# Minibinder variants against a Bacteroidales glycosyltransferase family 2 protein

The target is a glycosyltransferase family 2 protein from Bacteroidales.

Target sequence: MKISVVTVCYNAADTIERTMLSVLNQTYHDIEYIIIDGGSTDGTVDIIRKYADKIAYWVSEPDKGIYDAMNKGIKVATGEWINFMNAGDIFCDKNVLTNIFSTGSVDEYSFLFSDFYVYEKGIKIKVSASYEKGILLHQSIIYKRKLHDRLGDYIVTPHYIVSDYLFFNLVPSNEIMKVDFPISINQEGGVSGGEWCWYQKLCVDYIFDRIPIQRLIRVLLISKCRMLLHNFLKK

Starting binder: SEAEELEKQLKEAYEELQRAIAAFEASPAGDEELDRQARRSGIAGAIHRFLFGDHPAGERPVLNKLLRFVEIAKELNRLKNQ

The predicted pose of the binder on its target:
Amino acid sequence: MKISVVTVCYNAADTIERTMLSVLNQTYHDIEYIIIDGGSTDGTVDIIRKYADKIAYWVSEPDKGIYDAMNKGIKVATGEWINFMNAGDIFCDKNVLTNIFSTGSVDEYSFLFSDFYVYEKGIKIKVSASYEKGILLHQSIIYKRKLHDRLGDYIVTPHYIVSDYLFFNLVPSNEIMKVDFPISINQEGGVSGGEWCWYQKLCVDYIFDRIPIQRLIRVLLISKCRMLLHNFLKK
Amino acid sequence: SEAEELEKQLKEAYEELQRAIAAFEASPAGDEELDRQARRSGIAGAIHRFLFGDHPAGERPVLNKLLRFVEIAKELNRLKNQ
Repeated sequence: MKISVVTVCYNAADTIERTMLSVLNQTYHDIEYIIIDGGSTDGTVDIIRKYADKIAYWVSEPDKGIYDAMNKGIKVATGEWINFMNAGDIFCDKNVLTNIFSTGSVDEYSFLFSDFYVYEKGIKIKVSASYEKGILLHQSIIYKRKLHDRLGDYIVTPHYIVSDYLFFNLVPSNEIMKVDFPISINQEGGVSGGEWCWYQKLCVDYIFDRIPIQRLIRVLLISKCRMLLHNFLKK
Repeated sequence: SEAEELEKQLKEAYEELQRAIAAFEASPAGDEELDRQARRSGIAGAIHRFLFGDHPAGERPVLNKLLRFVEIAKELNRLKNQ
């Protein structure tokens, strides 16, 4: 089964080579490796060129953010399956893709997710993923590329940073499989950190009927009260 | 089939949503009509702000297209899970 692995990067000279080597060193052979660079100016492109003969497609050009870059990767991808391994993150080991596609029954599903690792203060911590609870990481998801033909591409705006979480909620639950081993090791604290991302996730949860409107209202009121109290006590 | 019709409608709703986003992003900030509409925001305005950014709240064409898109996806999911 052919898998398109897409790396999205922008000014990632310090991290991109680690990501590229984790893909290129996979024991699985049927990989279409795609790199979409957002017009980097810090030496990232020179590193990509170093491995260009091992990359099926790459481009460096300005984009409208990470999801625009991901959509460029989707447009050129030809694999039955797709994974996004963005700059800075890596596959857990060289056998991850071999193990996934040696597992019987994965062909019965369109969307595979796993537990994943993050580094926290130099310590590798395993995170228990849950589709039901929305505990998911894009780099530890492998899905059939044709889901985009049915469900659309990632929604792109300069402000909307949880387009992946919205897309995951579109997949019917009977098409989803959790695999028994972690897929990726990820750096915490990218653009997904902070209060803004949390409010966006909450809005998606409301839109998909995961929480009632009263929950959303309560959180907004508590946040406003915390802001007012902070300003009062700052004196 | 019902599923095939919903999948067609979902693809159309996605395209409409992306067109609405493009139109929203092309709208110049500070339009007088858009400023008047922003003063009428509520919960839907807060949702629009968190997902798509600060913009006049009186008109919510992007949020309405998103909600339609999601509604079709939810019906498709319900049908496929039966």

All structures and binding effects described here are computed predictions, not experimental measurements.

## Phe50→Gly

Phe50→Gly, in binder helix 3, is predicted to destabilize the complex relative to the starting design, the incumbent. Phe50 rests against the target's Trp196, Tyr199, Cys203 and Leu220, and its backbone hydrogen-bonds to Gln200. The mutant cannot be placed reliably, probably because glycine leaves this hydrophobic patch uncovered and makes the helix more flexible.

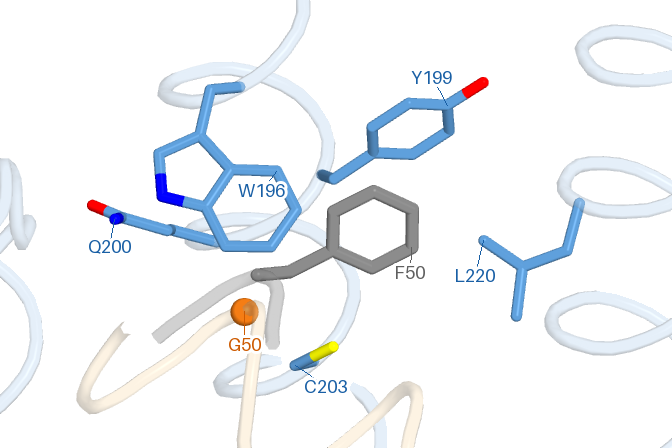
Phe50→Gly, with the old side chain gray, the new residue orange, and target Trp196, Tyr199, Gln200, Cys203 and Leu220 blue. In every panel, a dashed line is a polar contact in that particular model; some don't hold up in repeat predictions, and the text doesn't count them.

## Phe50→Ile

With Phe50→Ile, predicted binding is essentially unchanged, and the incumbent stays. Isoleucine gives up target Leu220 but lies against Trp196, Tyr199, Gln200 and Cys203, with backbone hydrogen bonds to Trp196 and Gln200. A branched aliphatic side chain apparently serves this patch about as well as a ring.

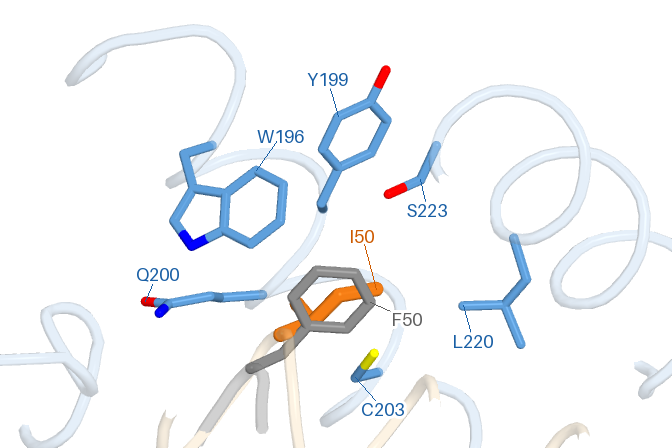
Phe50→Ile among target Trp196, Tyr199, Gln200, Cys203 and Leu220.

## Gln18→Tyr and Phe52→Gln

The mutant combining Gln18→Tyr and Phe52→Gln is expected to be a much weaker binder. In the incumbent, Gln18 of helix 1 only grazes target Tyr154, Ile155 and Val156, while Phe52 of helix 3 brushes Thr157 and His159. The mutant has no dependable binding mode, and such light contacts do not explain why.

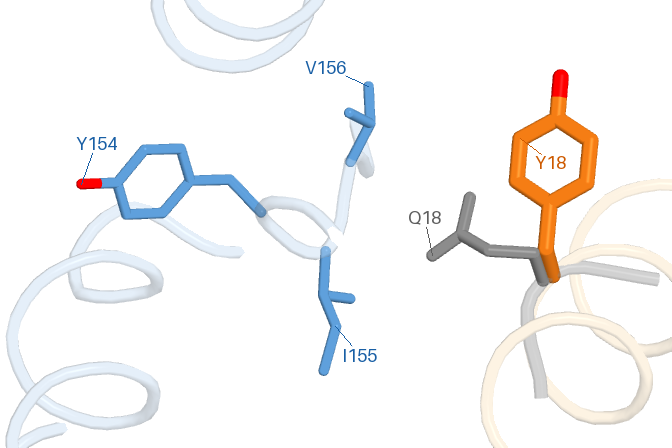
Gln18→Tyr overlaid on the incumbent's pose, beside target Tyr154, Ile155 and Val156.

## Glu25→Phe and Lys74→Arg

Glu25→Phe with Lys74→Arg gives a large predicted loss. Glu25, in helix 1, leans on target Pro158. Lys74, in helix 4, hydrogen-bonds to the backbone of target Ile207, lies along Phe208 and forms a salt bridge with Asp209. Arginine keeps the charge but changes its geometry; with the mutant's placement uncertain, neither new residue's contacts can be read.

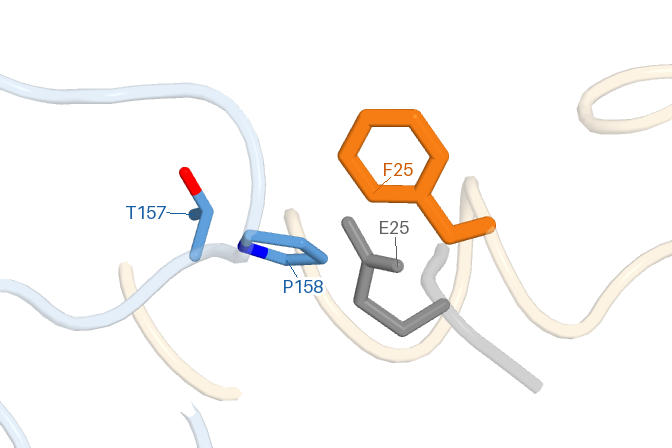
Glu25→Phe superimposed on the incumbent's pose, near target Thr157 and Pro158.

## Glu25→Phe

On its own, Glu25→Phe is predicted to destabilize the complex severely, so it needs no help from the mutation at binder position 74. The contact with target Pro158 gives way to a poorly defined complex. Aromatic rings often stack well on proline, but this loop may suit a flexible, polar neighbor better.

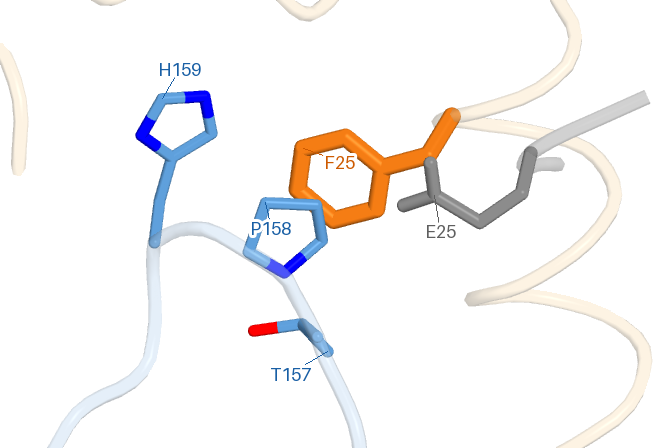
Glu25→Phe beside target Thr157, Pro158 and His159.

## Glu25→Phe and Asn77→Leu

When Glu25→Phe is paired with Asn77→Leu, predicted binding is far weaker than the incumbent's. Asn77, in helix 4, hydrogen-bonds to the backbone of target Leu170 and touches Pro172. Leucine's side chain cannot make that bond, and no clear arrangement emerges. Since Phe25 alone brings a large loss, leucine's own effect is unknown.

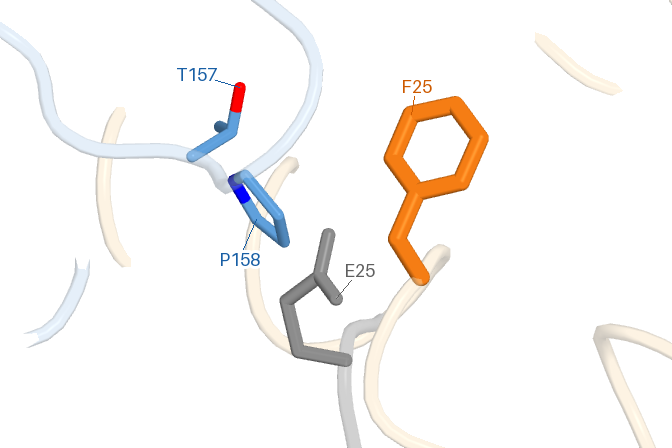
Glu25→Phe placed on the incumbent's pose, with target Thr157 and Pro158.

## Glu7→Met

The modelled interaction gets much weaker with Glu7→Met. Early in helix 1, Glu7 sits against target Arg150 and forms a salt bridge with it. Methionine offers length without charge, and the mutant lacks a trustworthy docking position, suggesting that the charge pair helps anchor this end of the helix.

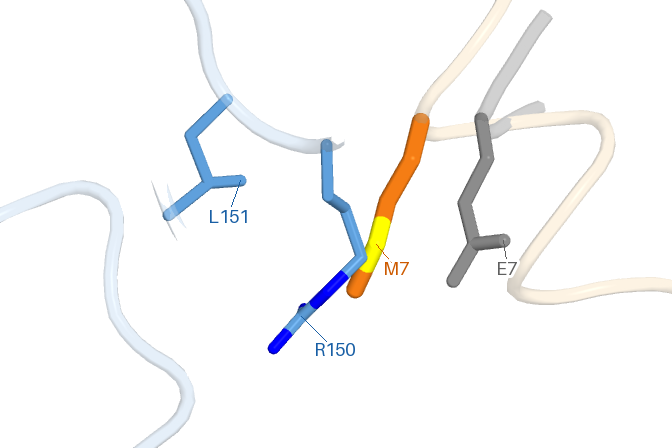
Glu7→Met overlaid on the incumbent's pose, next to target Arg150 and Leu151.

## Asn77→Asp

Asn77→Asp brings a large predicted loss, leaving the binder's position unresolved. Aspartate is nearly the same shape as asparagine but is charged and lacks the amide hydrogen-bond donor. A likely cause is that it cannot keep the bond to the backbone of target Leu170 and holds an unpaired charge beside Pro172.

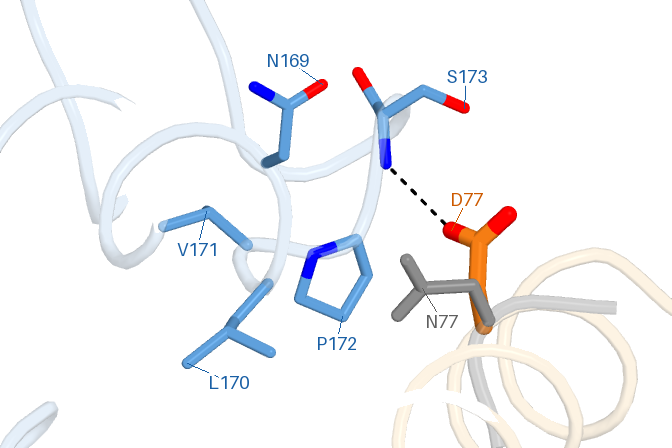
Asn77→Asp with target Asn169, Leu170, Val171, Pro172 and Ser173.

## Leu66→Trp and Asn77→Val

Together, Leu66→Trp and Asn77→Val in helix 4 are predicted to destabilize the complex greatly. Leu66 meets target Leu166, where tryptophan may be too bulky, and valine cannot reproduce the side-chain hydrogen bond to target Leu170. The mutant yields no reliable structure of the complex, and either mutation could be responsible.

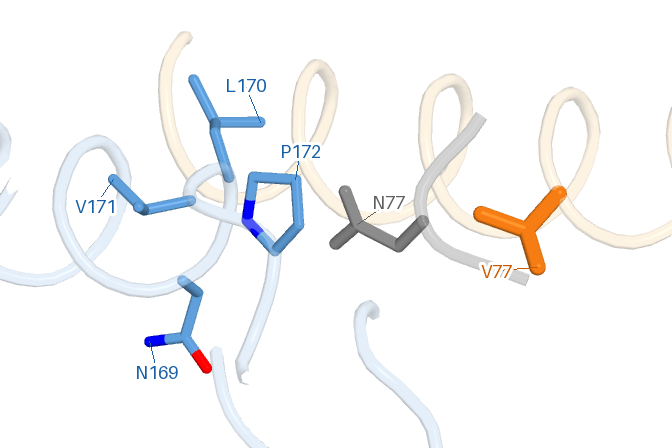
Asn77→Val superimposed on the incumbent's pose, near target Asn169, Leu170, Val171 and Pro172.

## Ile21→Tyr and Glu25→Asp

Predicted binding is much weaker for Ile21→Tyr plus Glu25→Asp. Ile21 and Glu25 lie a turn apart on helix 1, against target Thr157 and Pro158 respectively. Enlarging one while shortening the other may spoil the fit along this loop, but the mutant's orientation is uncertain and the effects cannot be separated.

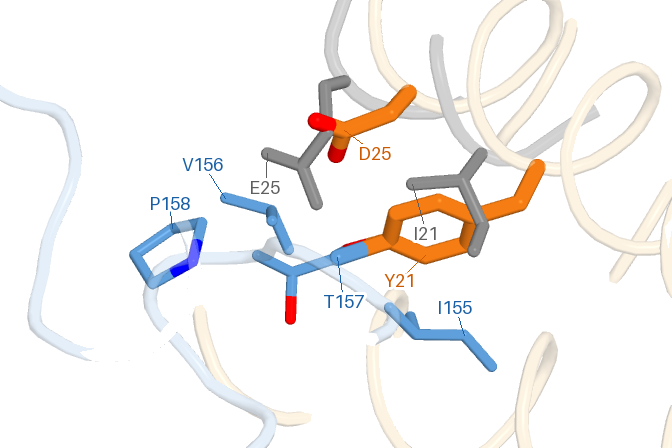
Ile21→Tyr and Glu25→Asp along target Ile155, Val156, Thr157 and Pro158.

## Lys74→Glu

The Lys74→Glu mutant is expected to be a far weaker binder. Reversing the charge removes the partner of target Asp209 and the donor to the Ile207 backbone, and would bring like charges together. That plausibly explains why the mutant finds no well-defined place on the target.

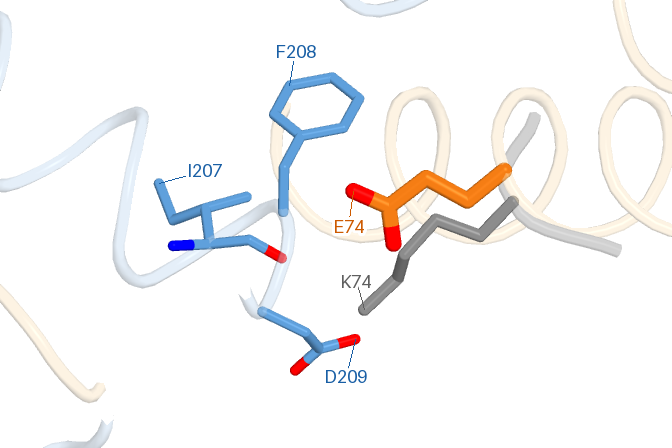
Lys74→Glu placed on the incumbent's pose, facing target Ile207, Phe208 and Asp209.

## Gln18→Phe and Arg49→His

Combining Gln18→Phe with Arg49→His produces a large predicted loss and an ill-defined complex. Gln18 only skims target Tyr154 through Val156, and Arg49, in helix 3, has no persistent partner, so the contacts offer little explanation. Both mutants with a ring at binder position 18 fare badly, but each carries another mutation.

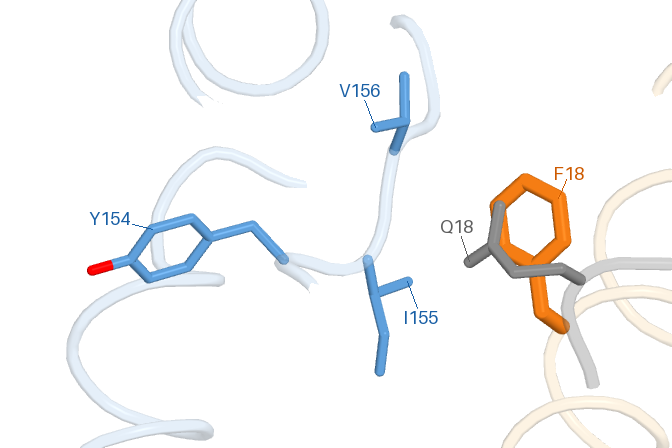
Gln18→Phe overlaid on the incumbent's pose, alongside target Tyr154, Ile155 and Val156.

## Tyr14→Glu and Phe50→Met

With Tyr14→Glu and Phe50→Met, the modelled interaction gets far weaker, and the new contacts cannot be determined. Tyr14, in helix 1, covers target Gly152 and Asp153, so glutamate would set an acid beside an acid. Methionine keeps binder position 50 hydrophobic, like the tolerated isoleucine. Suspicion therefore falls on Glu14, although no mutant isolates it.

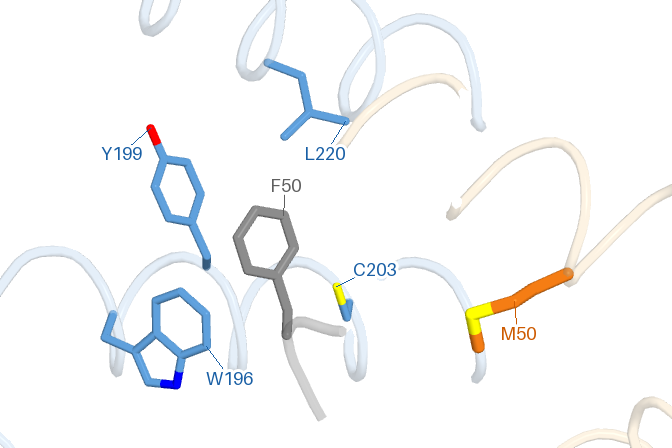
Phe50→Met superimposed on the incumbent's pose, among target Trp196, Tyr199, Cys203 and Leu220.

## Phe69→Arg

Phe69→Arg, in helix 4, is predicted to stabilize the complex greatly, and this mutant becomes the incumbent. Phenylalanine rests on target Leu170, whereas arginine hydrogen-bonds to the backbone of target Leu151. Elsewhere, binder Lys11, Ala73 and Leu76 gain contact with target Gly152, Leu170 and Pro172 respectively, while binder Asn77 leaves Pro172.

Arginine's long chain and donor-rich tip suit an exposed backbone carbonyl. The gain may come both from that bond and from a slightly different seating of the helices, in which target Leu170 stays covered.

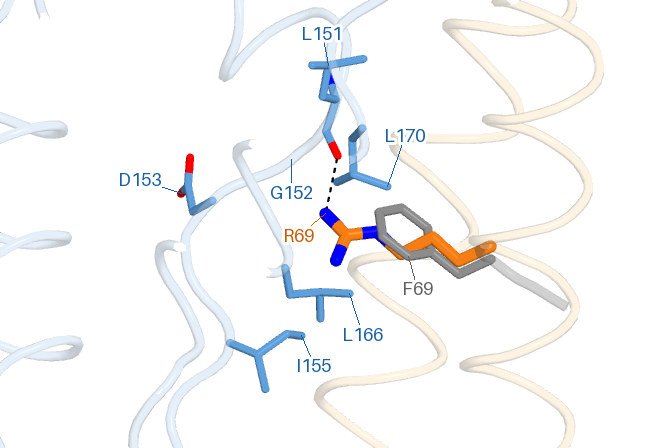
Phe69→Arg with target Leu151, Gly152, Asp153, Leu166 and Leu170.

## Ala29→Lys and Phe50→Ile

Adding Ala29→Lys and Phe50→Ile gives a predicted gain, and both join Arg69 in the new incumbent. Binder position 29, in a loop, makes no lasting target contact before or after. In the Arg69 design, Phe50 also lacks a consistent contact, whereas Ile50 nestles against target Trp196, Tyr199, Gln200 and Cys203 and makes backbone hydrogen bonds to His159 and Gln200. Binder Tyr14 gains a hydrogen bond to the backbone of target Tyr154.

Renewed contact at position 50 is a plausible cause. However, isoleucine alone makes little difference in the starting design, and a contribution from Lys29 cannot be excluded.

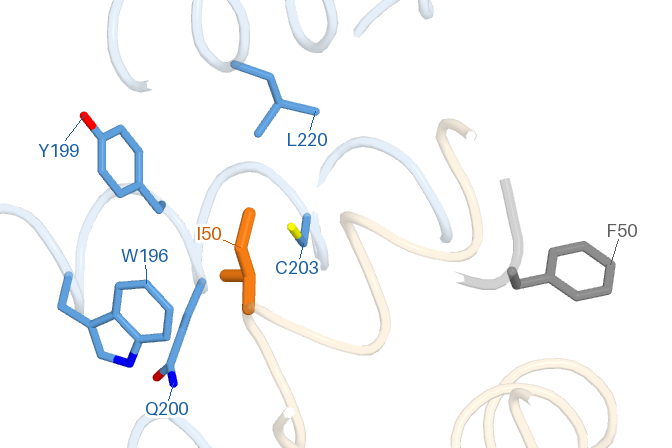
Phe50→Ile with the previous binder laid onto the new pose, among target Trp196, Tyr199, Gln200, Cys203 and Leu220.

## Ala73→Lys

Against this incumbent, Ala73→Lys makes predicted binding much weaker. The methyl group of Ala73, in helix 4, sits directly on target Leu170. A long, charged side chain probably cannot fit this close, nonpolar contact, and the mutant has no convincing bound arrangement.

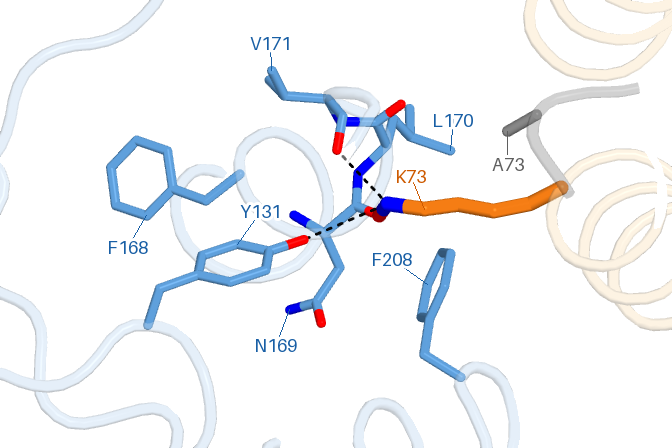
Ala73→Lys amid target Tyr131, Phe168, Asn169, Leu170 and Phe208.

## Gly53→Gln and Ala73→Val

A large predicted loss follows Gly53→Gln with Ala73→Val, and the binder's placement becomes uncertain. Gly53, in a loop, lightly contacts target His159 and may permit a turn that glutamine disfavors. Valine is bulkier than alanine and may crowd target Leu170. Crowding would agree with the lysine result, but neither mutation is isolated.

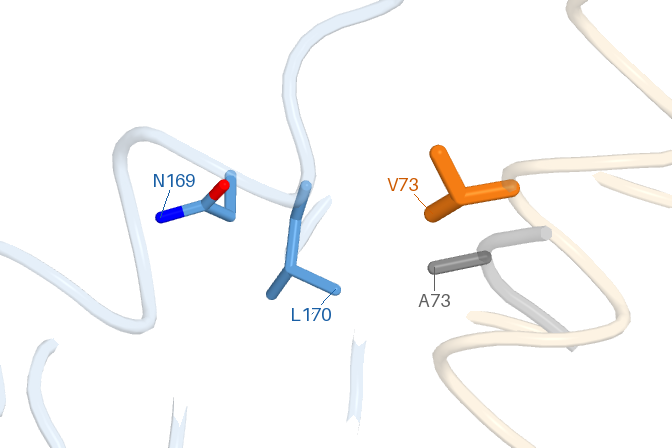
Ala73→Val next to target Asn169 and Leu170.

## Glu25→Arg and Leu51→Met

The mutant carrying Glu25→Arg and Leu51→Met is expected to be a weaker binder, so the incumbent stays. Arg25 keeps the contact with target Pro158. In helix 3, Met51 still meets target Tyr160 and Cys203 but loses leucine's contact with Gln200. Either the poorer fit there or the charge reversal at binder position 25 could account for the loss.

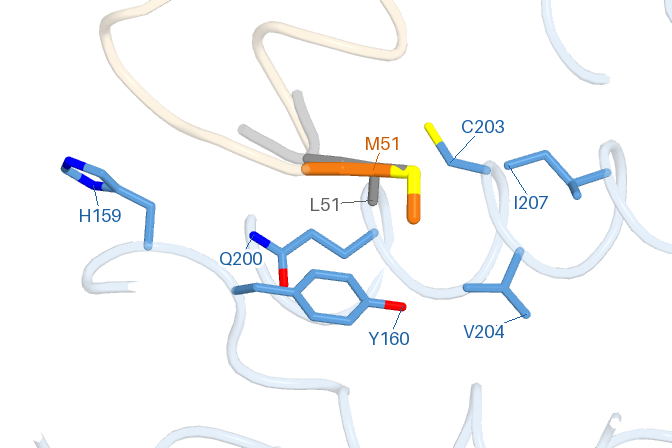
Leu51→Met with target His159, Tyr160, Gln200 and Cys203.

## Final design: Ala29→Lys, Phe50→Ile and Phe69→Arg

The best design of the series carries Ala29→Lys, Phe50→Ile and Phe69→Arg. Its predicted binding is much stronger than the starting design's, and its interface is modelled with confidence.

Final binder: SEAEELEKQLKEAYEELQRAIAAFEASPKGDEELDRQARRSGIAGAIHRILFGDHPAGERPVLNKLLRRVEIAKELNRLKNQ

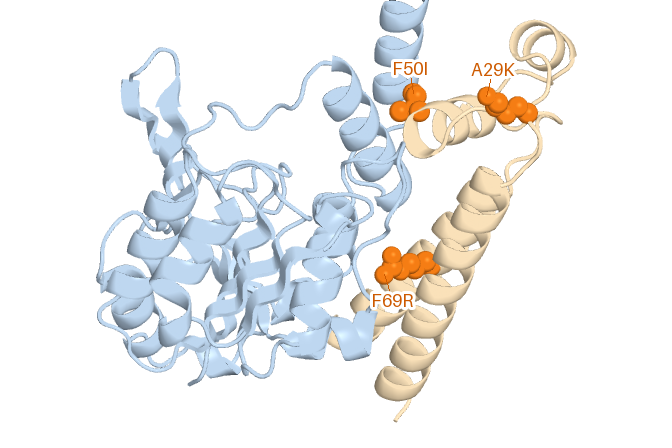
The whole final complex, with the target pale blue, the binder pale orange, and binder Lys29, Ile50 and Arg69 as orange spheres.

## What the predictions favor

Along the target stretch from Arg150 to Pro158, the predictions favor an acid at binder position 7 to pair with Arg150, while the binder's Tyr14, Leu17, Ile21 and Glu25 follow the adjoining loop. The clearest gain comes from arginine at binder position 69, a long hydrogen-bond donor that reaches the backbone of target Leu151.

The target's helical patch around Trp196, Tyr199 and Cys203 is met by hydrophobic side chains at binder positions 47, 50 and 51, and position 50 need not be aromatic. On helix 4, the predictions favor a small residue at 73 against target Leu170, lysine at 74 beside target Asp209, and a neutral amide at 77, which in the final design hydrogen-bonds to target Ser173.

Single mutations argue against methionine at binder position 7, phenylalanine at 25, glycine at 50, lysine at 73, and acids at 74 or 77. Rings at 18, 21 and 66 and an acid at 14 also appear in mutants predicted to bind far more weakly, but only alongside other mutations, so the case for avoiding them is less certain.